# Shaping a nanobody against a GST N-terminal domain-containing protein

The nanobody covered a helix near the target's C-terminus, the strands beside it and the tail that follows. The target is a GST N-terminal domain-containing protein from Gammaproteobacteria. All structures and binding effects described here were computed, and none was measured.

Target: MLKEIISMFSEKFSKNDDNSETFIKDHYLYHYSSCPFCFRVSIGMKKLGINMEKRNIHEGTEYYNELKNGGGNTMVPCLRIDNNGESKWLYESADIMRYLENNFASND

Starting nanobody: QVQLVESGGGLVRTGGSLRLSCAASGSINGNYTTKWYRQAPGLQREWIATINIFGFTFYASSVEGRFTGSRENEETVYLYLNNLEPEDTAVYYCEVRDFETNARYWGQGTQVTVSS

Computed backbone of the complex, before any changes:
Amino acid sequence: MLKEIISMFSEKFSKNDDNSETFIKDHYLYHYSSCPFCFRVSIGMKKLGINMEKRNIHEGTEYYNELKNGGGNTMVPCLRIDNNGESKWLYESADIMRYLENNFASND
Amino acid sequence: QVQLVESGGGLVRTGGSLRLSCAASGSINGNYTTKWYRQAPGLQREWIATINIFGFTFYASSVEGRFTGSRENEETVYLYLNNLEPEDTAVYYCEVRDFETNARYWGQGTQVTVSS
Repeated sequence: MLKEIISMFSEKFSKNDDNSETFIKDHYLYHYSSCPFCFRVSIGMKKLGINMEKRNIHEGTEYYNELKNGGGNTMVPCLRIDNNGESKWLYESADIMRYLENNFASND
Repeated sequence: QVQLVESGGGLVRTGGSLRLSCAASGSINGNYTTKWYRQAPGLQREWIATINIFGFTFYASSVEGRFTGSRENEETVYLYLNNLEPEDTAVYYCEVRDFETNARYWGQGTQVTVSS
């Protein structure tokens, strides 16, 4: 029951059914399903009208290893940003949200 | 107060190139994202490029491969417009957003006209 509720919740936030929502390529959010700070980032992305690929570090070992080896620690949420073979790894939900707001907030 | 001035627009033939610049005057904290937009007559303003605080560049699909953004220095960002088409005719604007304060600054725009 709790697992099903969390799964439904994660699925709801991962779906892009609004034509105003923009998928952001080359950005990857590392997370796991019951992480409260990861959820806060997801809410922030919804408010910004954006979505991106999410990488659950509890699903197999691939994403956990990417985070550990590329980012240098295994804390989540972590935002990976790729550009021309270079990656930046942002930890801390507040810093992630500042970056996303700076880059993707719409014009008023 | 920060002022932004776009320049480099003009009239060019199809297939031509232009270099737009976005120059900041006044005091900017040095950490900022520059975004380029354009607005053709009768259309909504369209985002076309971002040069973020890391120097990473992102492009709208309509211009990817033809337009290239780069940061020259702390005050100036360029947008190189290559292989221009009549559909690229628009007023081009830059927006600067200070990373620390989220303060937003707009330029007045520079006209790009592509003749067939």

Numbering is sequential along each chain, with no antibody scheme. Every substitution was made in the template, meaning the best nanobody so far.

## The helix and its neighboring strands

Phe99Leu, in CDR3, was examined first, and it greatly diminished predicted binding. The binder's Phe99 had rested against target Arg98 and Asn102. With leucine, no reliable complex emerged, suggesting that this stretch of helix suits a broad, flat ring.

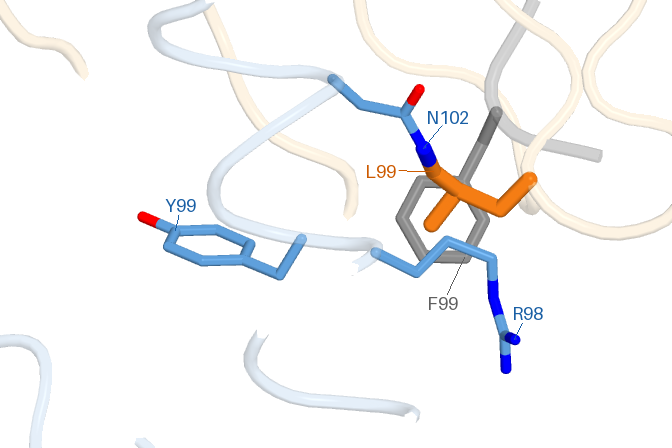
Phe99Leu beside target Arg98, Tyr99 and Asn102, with the old side chain gray, the new one orange and target residues blue. In every panel, a dashed line is a polar contact in that particular model; the description keeps to bonds found in a majority of the models.

With Phe56Leu/Arg97Gly/Phe99Ile, the binder was expected to bind far less avidly. It gave up a ring lying across the strands, an arginine bonded to the backbone of target Glu101, and the ring on the helix. Its placement was uncertain, and no single substitution could be blamed.

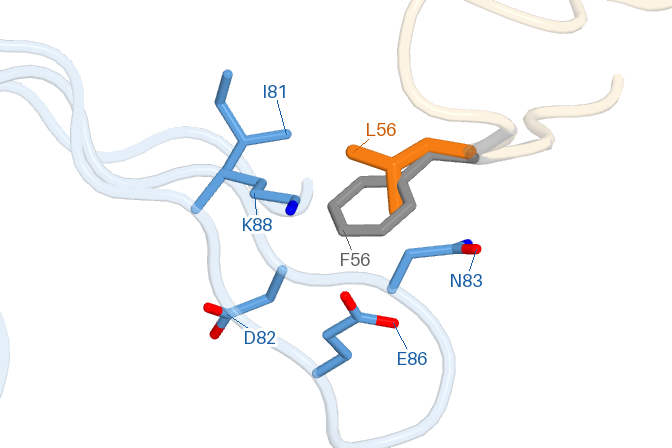
Phe56Leu, laid onto the earlier pose, near target Ile81, Asn83 and Lys88.

In simulations, Gly55Asp/Phe56Tyr/Arg104Leu was predicted to bind much less favorably than the template. Gly55 had grazed target Asn83, Phe56 had covered the strands, and Arg104 had formed a salt bridge with target Asp108. Crowding or the lost charge pair may have mattered, but there was no dependable structure to inspect.

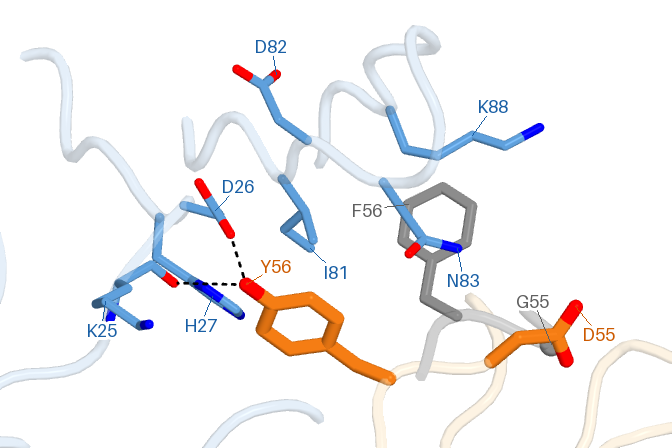
Phe56Tyr and Gly55Asp near target His27, Ile81, Asp82 and Asn83.

In the Thr33Val variant, predicted recognition was far poorer. Thr33, in CDR1, had hydrogen-bonded to target Asn102. Valine is similar in shape but has no hydroxyl, so losing that polar group may explain why the binder found no clear position.

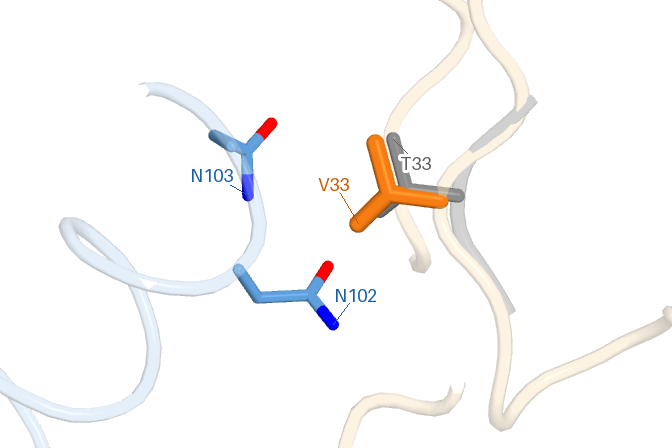
Thr33Val, laid onto the earlier pose, beside target Asn102 and Asn103.

Phe54Tyr was examined next, and it enhanced predicted binding. This CDR2 ring kept target Lys88 and Tyr99 as neighbors and exchanged Leu90 for Ile81. Elsewhere, the binder's Tyr37 gained a hydrogen bond to target Asn107. The new hydroxyl had no evident bonding partner, so the benefit may have come from better seating. This design became the template.

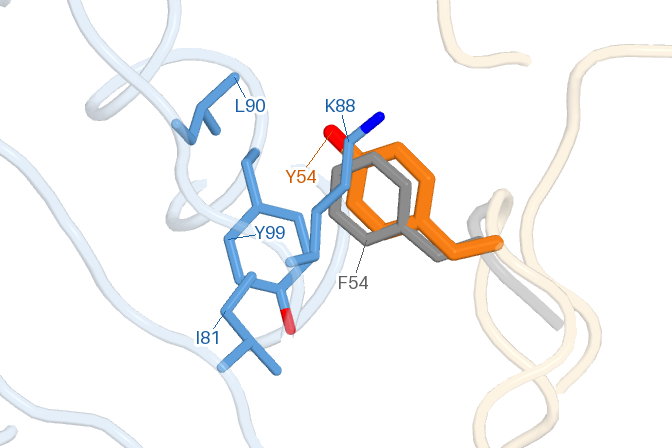
Phe54Tyr among target Ile81, Lys88, Leu90 and Tyr99, with the old binder laid onto the new pose.

## The end of the helix

With Arg97Trp, the binder was predicted to bind far less avidly. Arg97, in CDR3, had hydrogen-bonded to target Asn107 and the backbone of target Asn102 and Ala105. A rigid indole probably could not replace arginine's reach and spread of donors, and the variant did not dock convincingly.

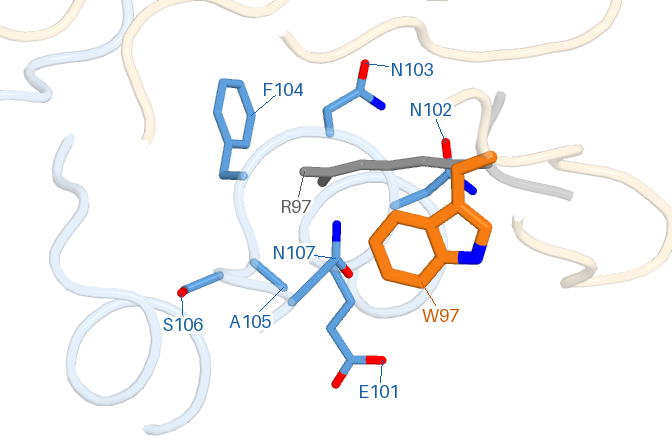
Arg97Trp beside target residues Glu101 through Asn107.

The Thr33Gly/Thr50Leu/Asn102Phe variant was modelled as binding much less favorably than the template. It removed the hydroxyl that bonded to target Asn102, and put larger hydrophobic groups where the binder's Thr50 and Asn102 had only skimmed the helix. The complex was poorly defined, and these effects could not be separated.

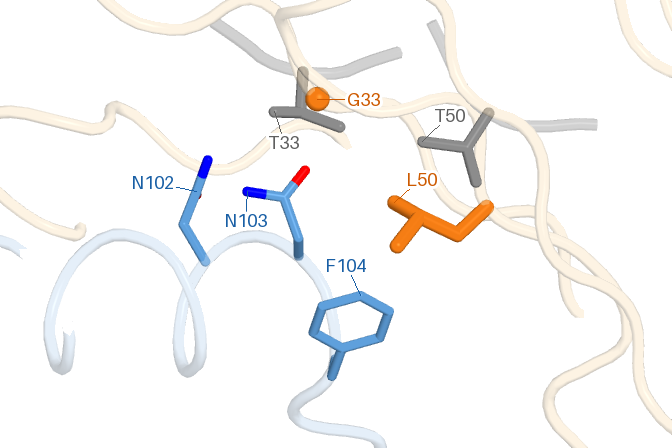
Thr33Gly and Thr50Leu near target Asn102, Asn103 and Phe104.

In the Asn52Asp variant, computed recognition was essentially unchanged. Aspartate kept this CDR2 position's hydrogen bond to target Tyr99, leaned on that ring and added a bond to target Asn103, as did the binder's Thr33. Losses elsewhere, including the backbone bond from binder Asp98 to target Asn102, may have offset these gains. The template kept asparagine.

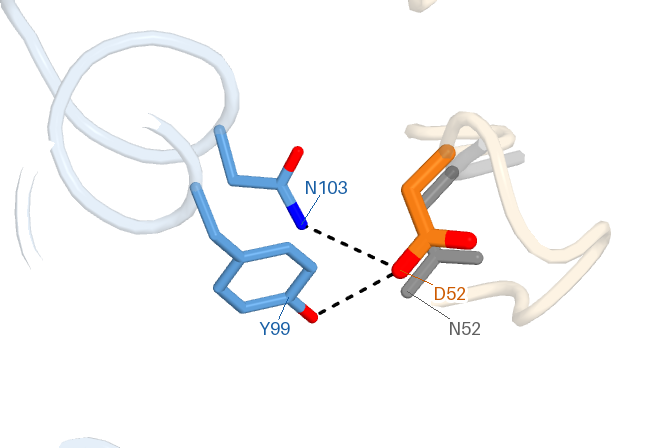
Asn52Asp beside target Tyr99 and Asn103.

## CDR2 across the strands

Phe56Leu was then examined alone, and it diminished predicted binding. Phenylalanine had spanned target Ile81, Asp82, Asn83, Glu86 and Lys88, whereas leucine reached only Asn83. The binder shifted, gaining bonds to target Asn103 and Ala105 but losing those from Thr57 to target Asn83 and from Arg97 to target Asn102. In this template, the ring seemed to steady the pose.

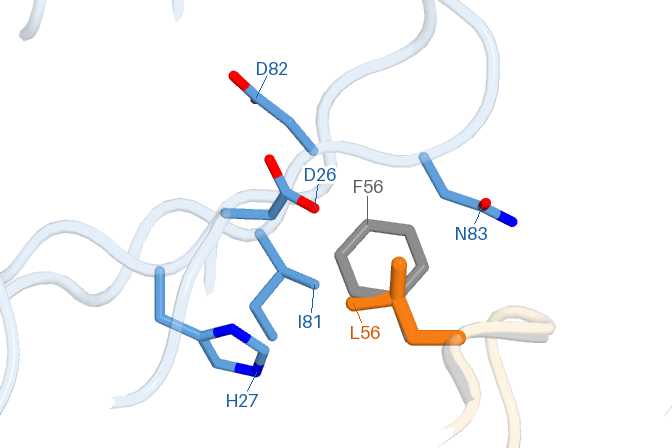
Phe56Leu near target His27, Ile81 and Asn83, with the old binder laid onto the new pose.

With Phe58Val, much less avid binding was expected. Phe58 had lain against target His27, which the short, branched valine probably could not reach. No trustworthy arrangement was found.

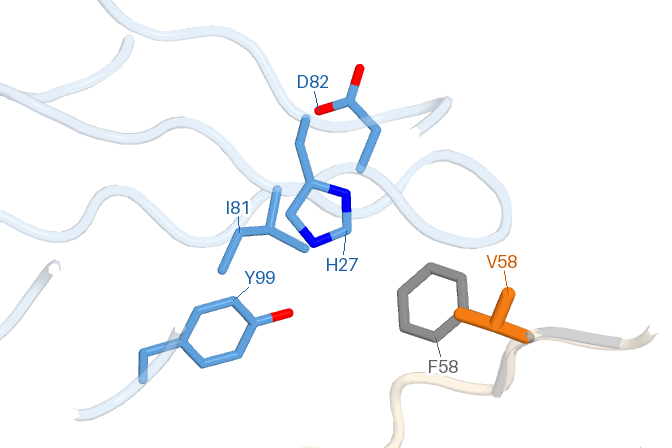
Phe58Val, laid onto the earlier pose, near target His27, Ile81 and Tyr99.

## CDR2 and CDR3 around the helix

In simulations, Asn52Asp/Tyr54Phe/Asn102Gln was predicted to bind more favorably than the template, which it replaced. Asp52 bonded to target Tyr99 and Asn103, while Phe54 kept the tyrosine's neighbors. The longer Gln102 turned a glancing touch into packing against target Arg98 and a hydrogen bond to target Asn102. The binder shifted, bringing Ile53 onto target Tyr99 and giving up bonds from Thr33 and Thr57. Asn52Asp alone had been neutral, so glutamine's reach plausibly contributed, although no design isolated it.

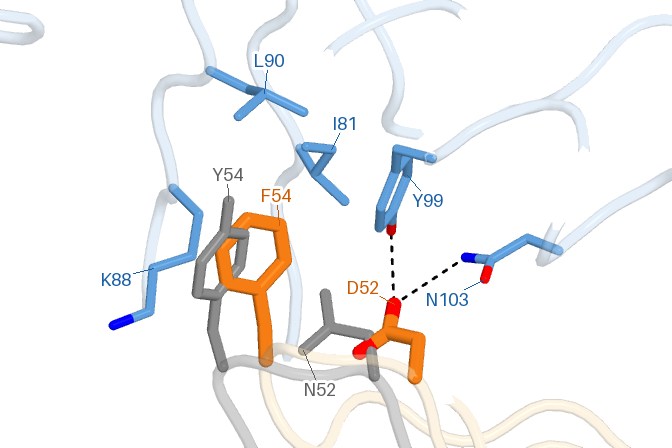
Tyr54Phe and Asn52Asp among target Ile81, Lys88, Tyr99 and Asn103.

In the Thr33Ser/Asp52Thr/Glu100Arg variant, predicted recognition was far poorer, with no settled binding mode. Thr33 and Glu100 had made only light contact, making the loss of Asp52's bonds a plausible cause. The new arginine might also have been repelled by target Arg98.

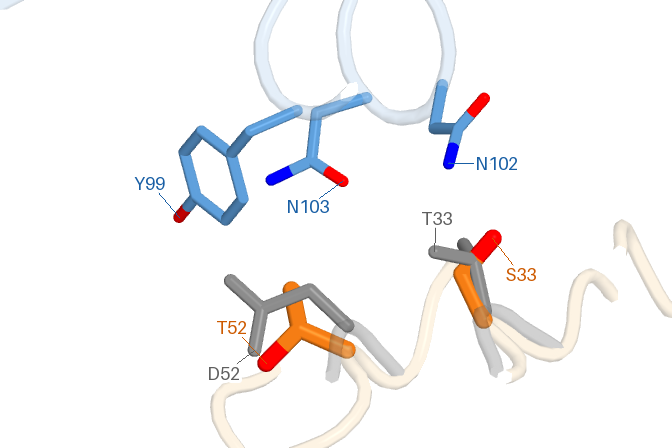
Asp52Thr and Thr33Ser, laid onto the earlier pose, near target Tyr99, Asn102 and Asn103.

Next came Asp52Asn/Glu100Arg/Gln102Thr, which greatly diminished modelled binding. Asn52 held only the bond to target Tyr99, and neither Arg100 nor Thr102 made lasting contact. Despite gains at the target's tail, the hold on the helix appeared to loosen at both loops.

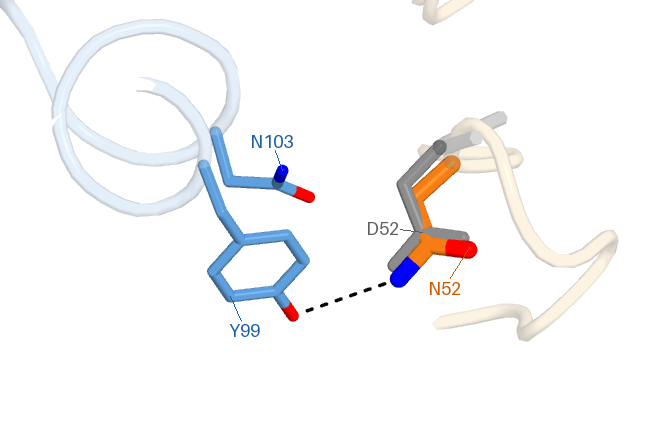
Asp52Asn beside target Tyr99 and Asn103.

## The rim and center of the CDR2 patch

With Tyr59Glu, the binder was expected to bind much as before, and the template stayed unchanged. Neither side chain engaged the target steadily, which may explain the tolerance. Asp52 lost its bond to target Asn103 at no apparent cost.

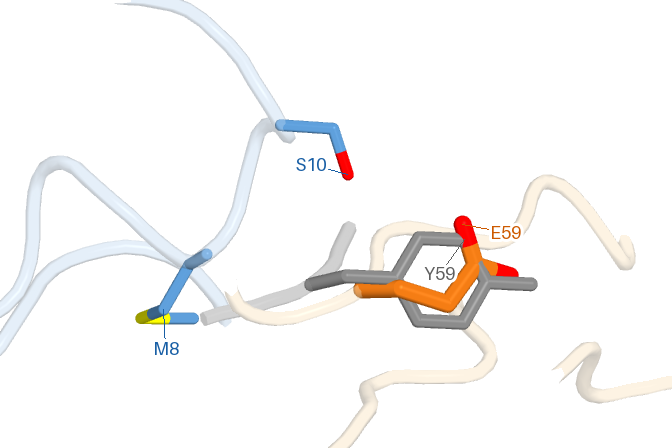
Tyr59Glu with target Met8 and Ser10.

In simulations, Asp52Glu/Tyr59Gln/Arg104Phe was predicted to bind far less favorably and could not be placed reliably. Tyr59 had lacked a steady partner, and Arg104 had only brushed target Asp108. Glutamate may have been too long to bond with target Tyr99 and Asn103, though it was not tested alone.

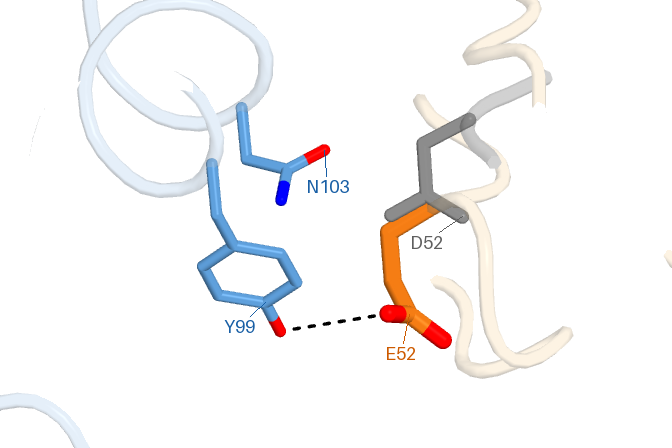
Asp52Glu beside target Tyr99 and Asn103.

In the Phe54Tyr/Glu100Tyr/Gln102Trp variant, computed recognition was much poorer. Tyrosine at 54 had helped earlier, so suspicion fell on the bulky rings replacing polar side chains near target Arg98. No credible complex was available to support that reading.

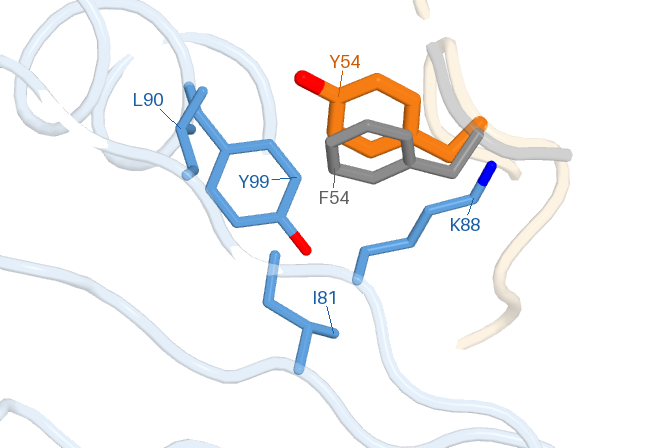
Phe54Tyr among target Ile81, Lys88, Leu90 and Tyr99.

Phe56Leu was examined on the current template, and it enhanced predicted binding. Leucine kept target Ile81 and Asn83 but released Lys88, while Asp52 settled against target Asn103 and Phe58 against target Phe104. The same substitution had hurt before positions 52, 54 and 102 changed, suggesting that the shifted pose suited a smaller side chain. This design became the template.

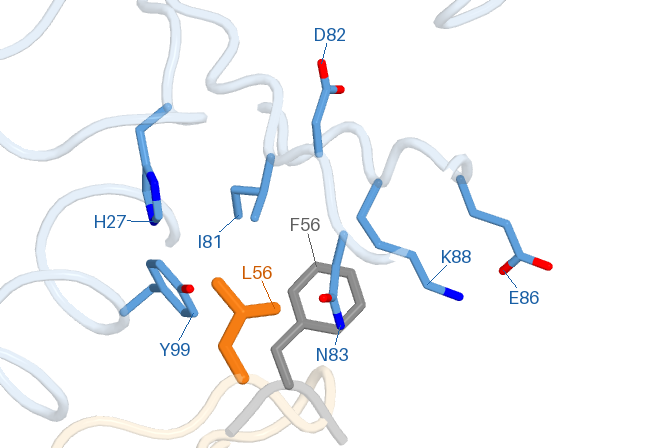
Phe56Leu near target Ile81, Asn83 and Lys88.

With Asp52Leu, the binder was predicted to bind far less avidly. Leucine resembles aspartate in shape but cannot make its hydrogen bonds to target Tyr99 and Asn103. The lack of a well-defined complex suggested that this site needs polarity.

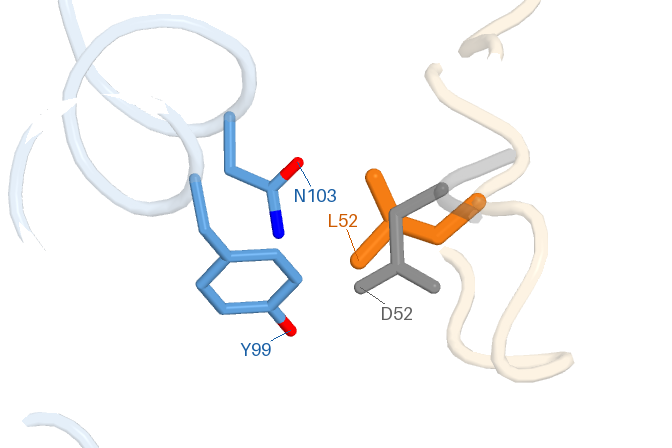
Asp52Leu, laid onto the earlier pose, beside target Tyr99 and Asn103.

## The whole interface

The best design carried Asn52Asp/Phe56Leu/Asn102Gln. It was predicted to bind far better than the starting nanobody, with moderate confidence in its modelled interface.

Final nanobody: QVQLVESGGGLVRTGGSLRLSCAASGSINGNYTTKWYRQAPGLQREWIATIDIFGLTFYASSVEGRFTGSRENEETVYLYLNNLEPEDTAVYYCEVRDFETQARYWGQGTQVTVSS

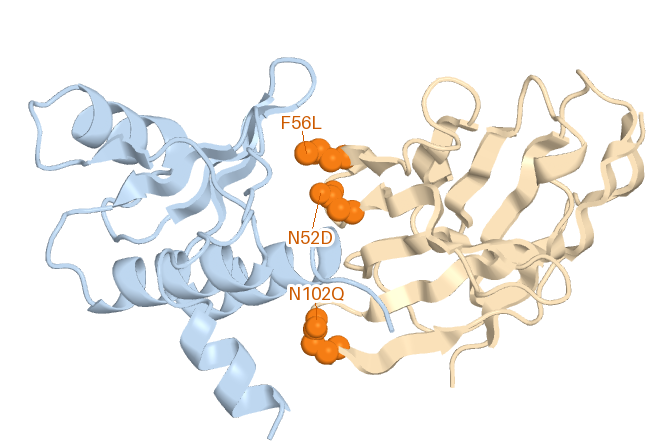
The final complex, with the target pale blue, the binder pale orange and side chains that differ from the start as orange spheres.

The predictions favored a hydrophobic CDR2 surface: Ile53 and an aromatic residue at 54 against target Tyr99, and Phe58 against target Phe104. At 56, facing target Ile81 and Asn83, leucine was preferred only alongside Asp52, Phe54 and Gln102. In CDR3, they favored aromatic Phe99 over target Asp95, Arg98 and Tyr99, with polar Gln102 also meeting Arg98.

Hydrogen bonds completed the modelled interface, from a short polar side chain at 52 to target Tyr99 and Asn103, from Lys35 to the backbone of target Asn102, and from Tyr37 to target Asn107. The predictions argued against swapping binder Thr33 or Asp52 for hydrophobic look-alikes, shrinking Phe58 or Phe99, and placing tryptophan at 97. Arginine at 100 and large rings at 102 also fared poorly, though they were tested only in combinations.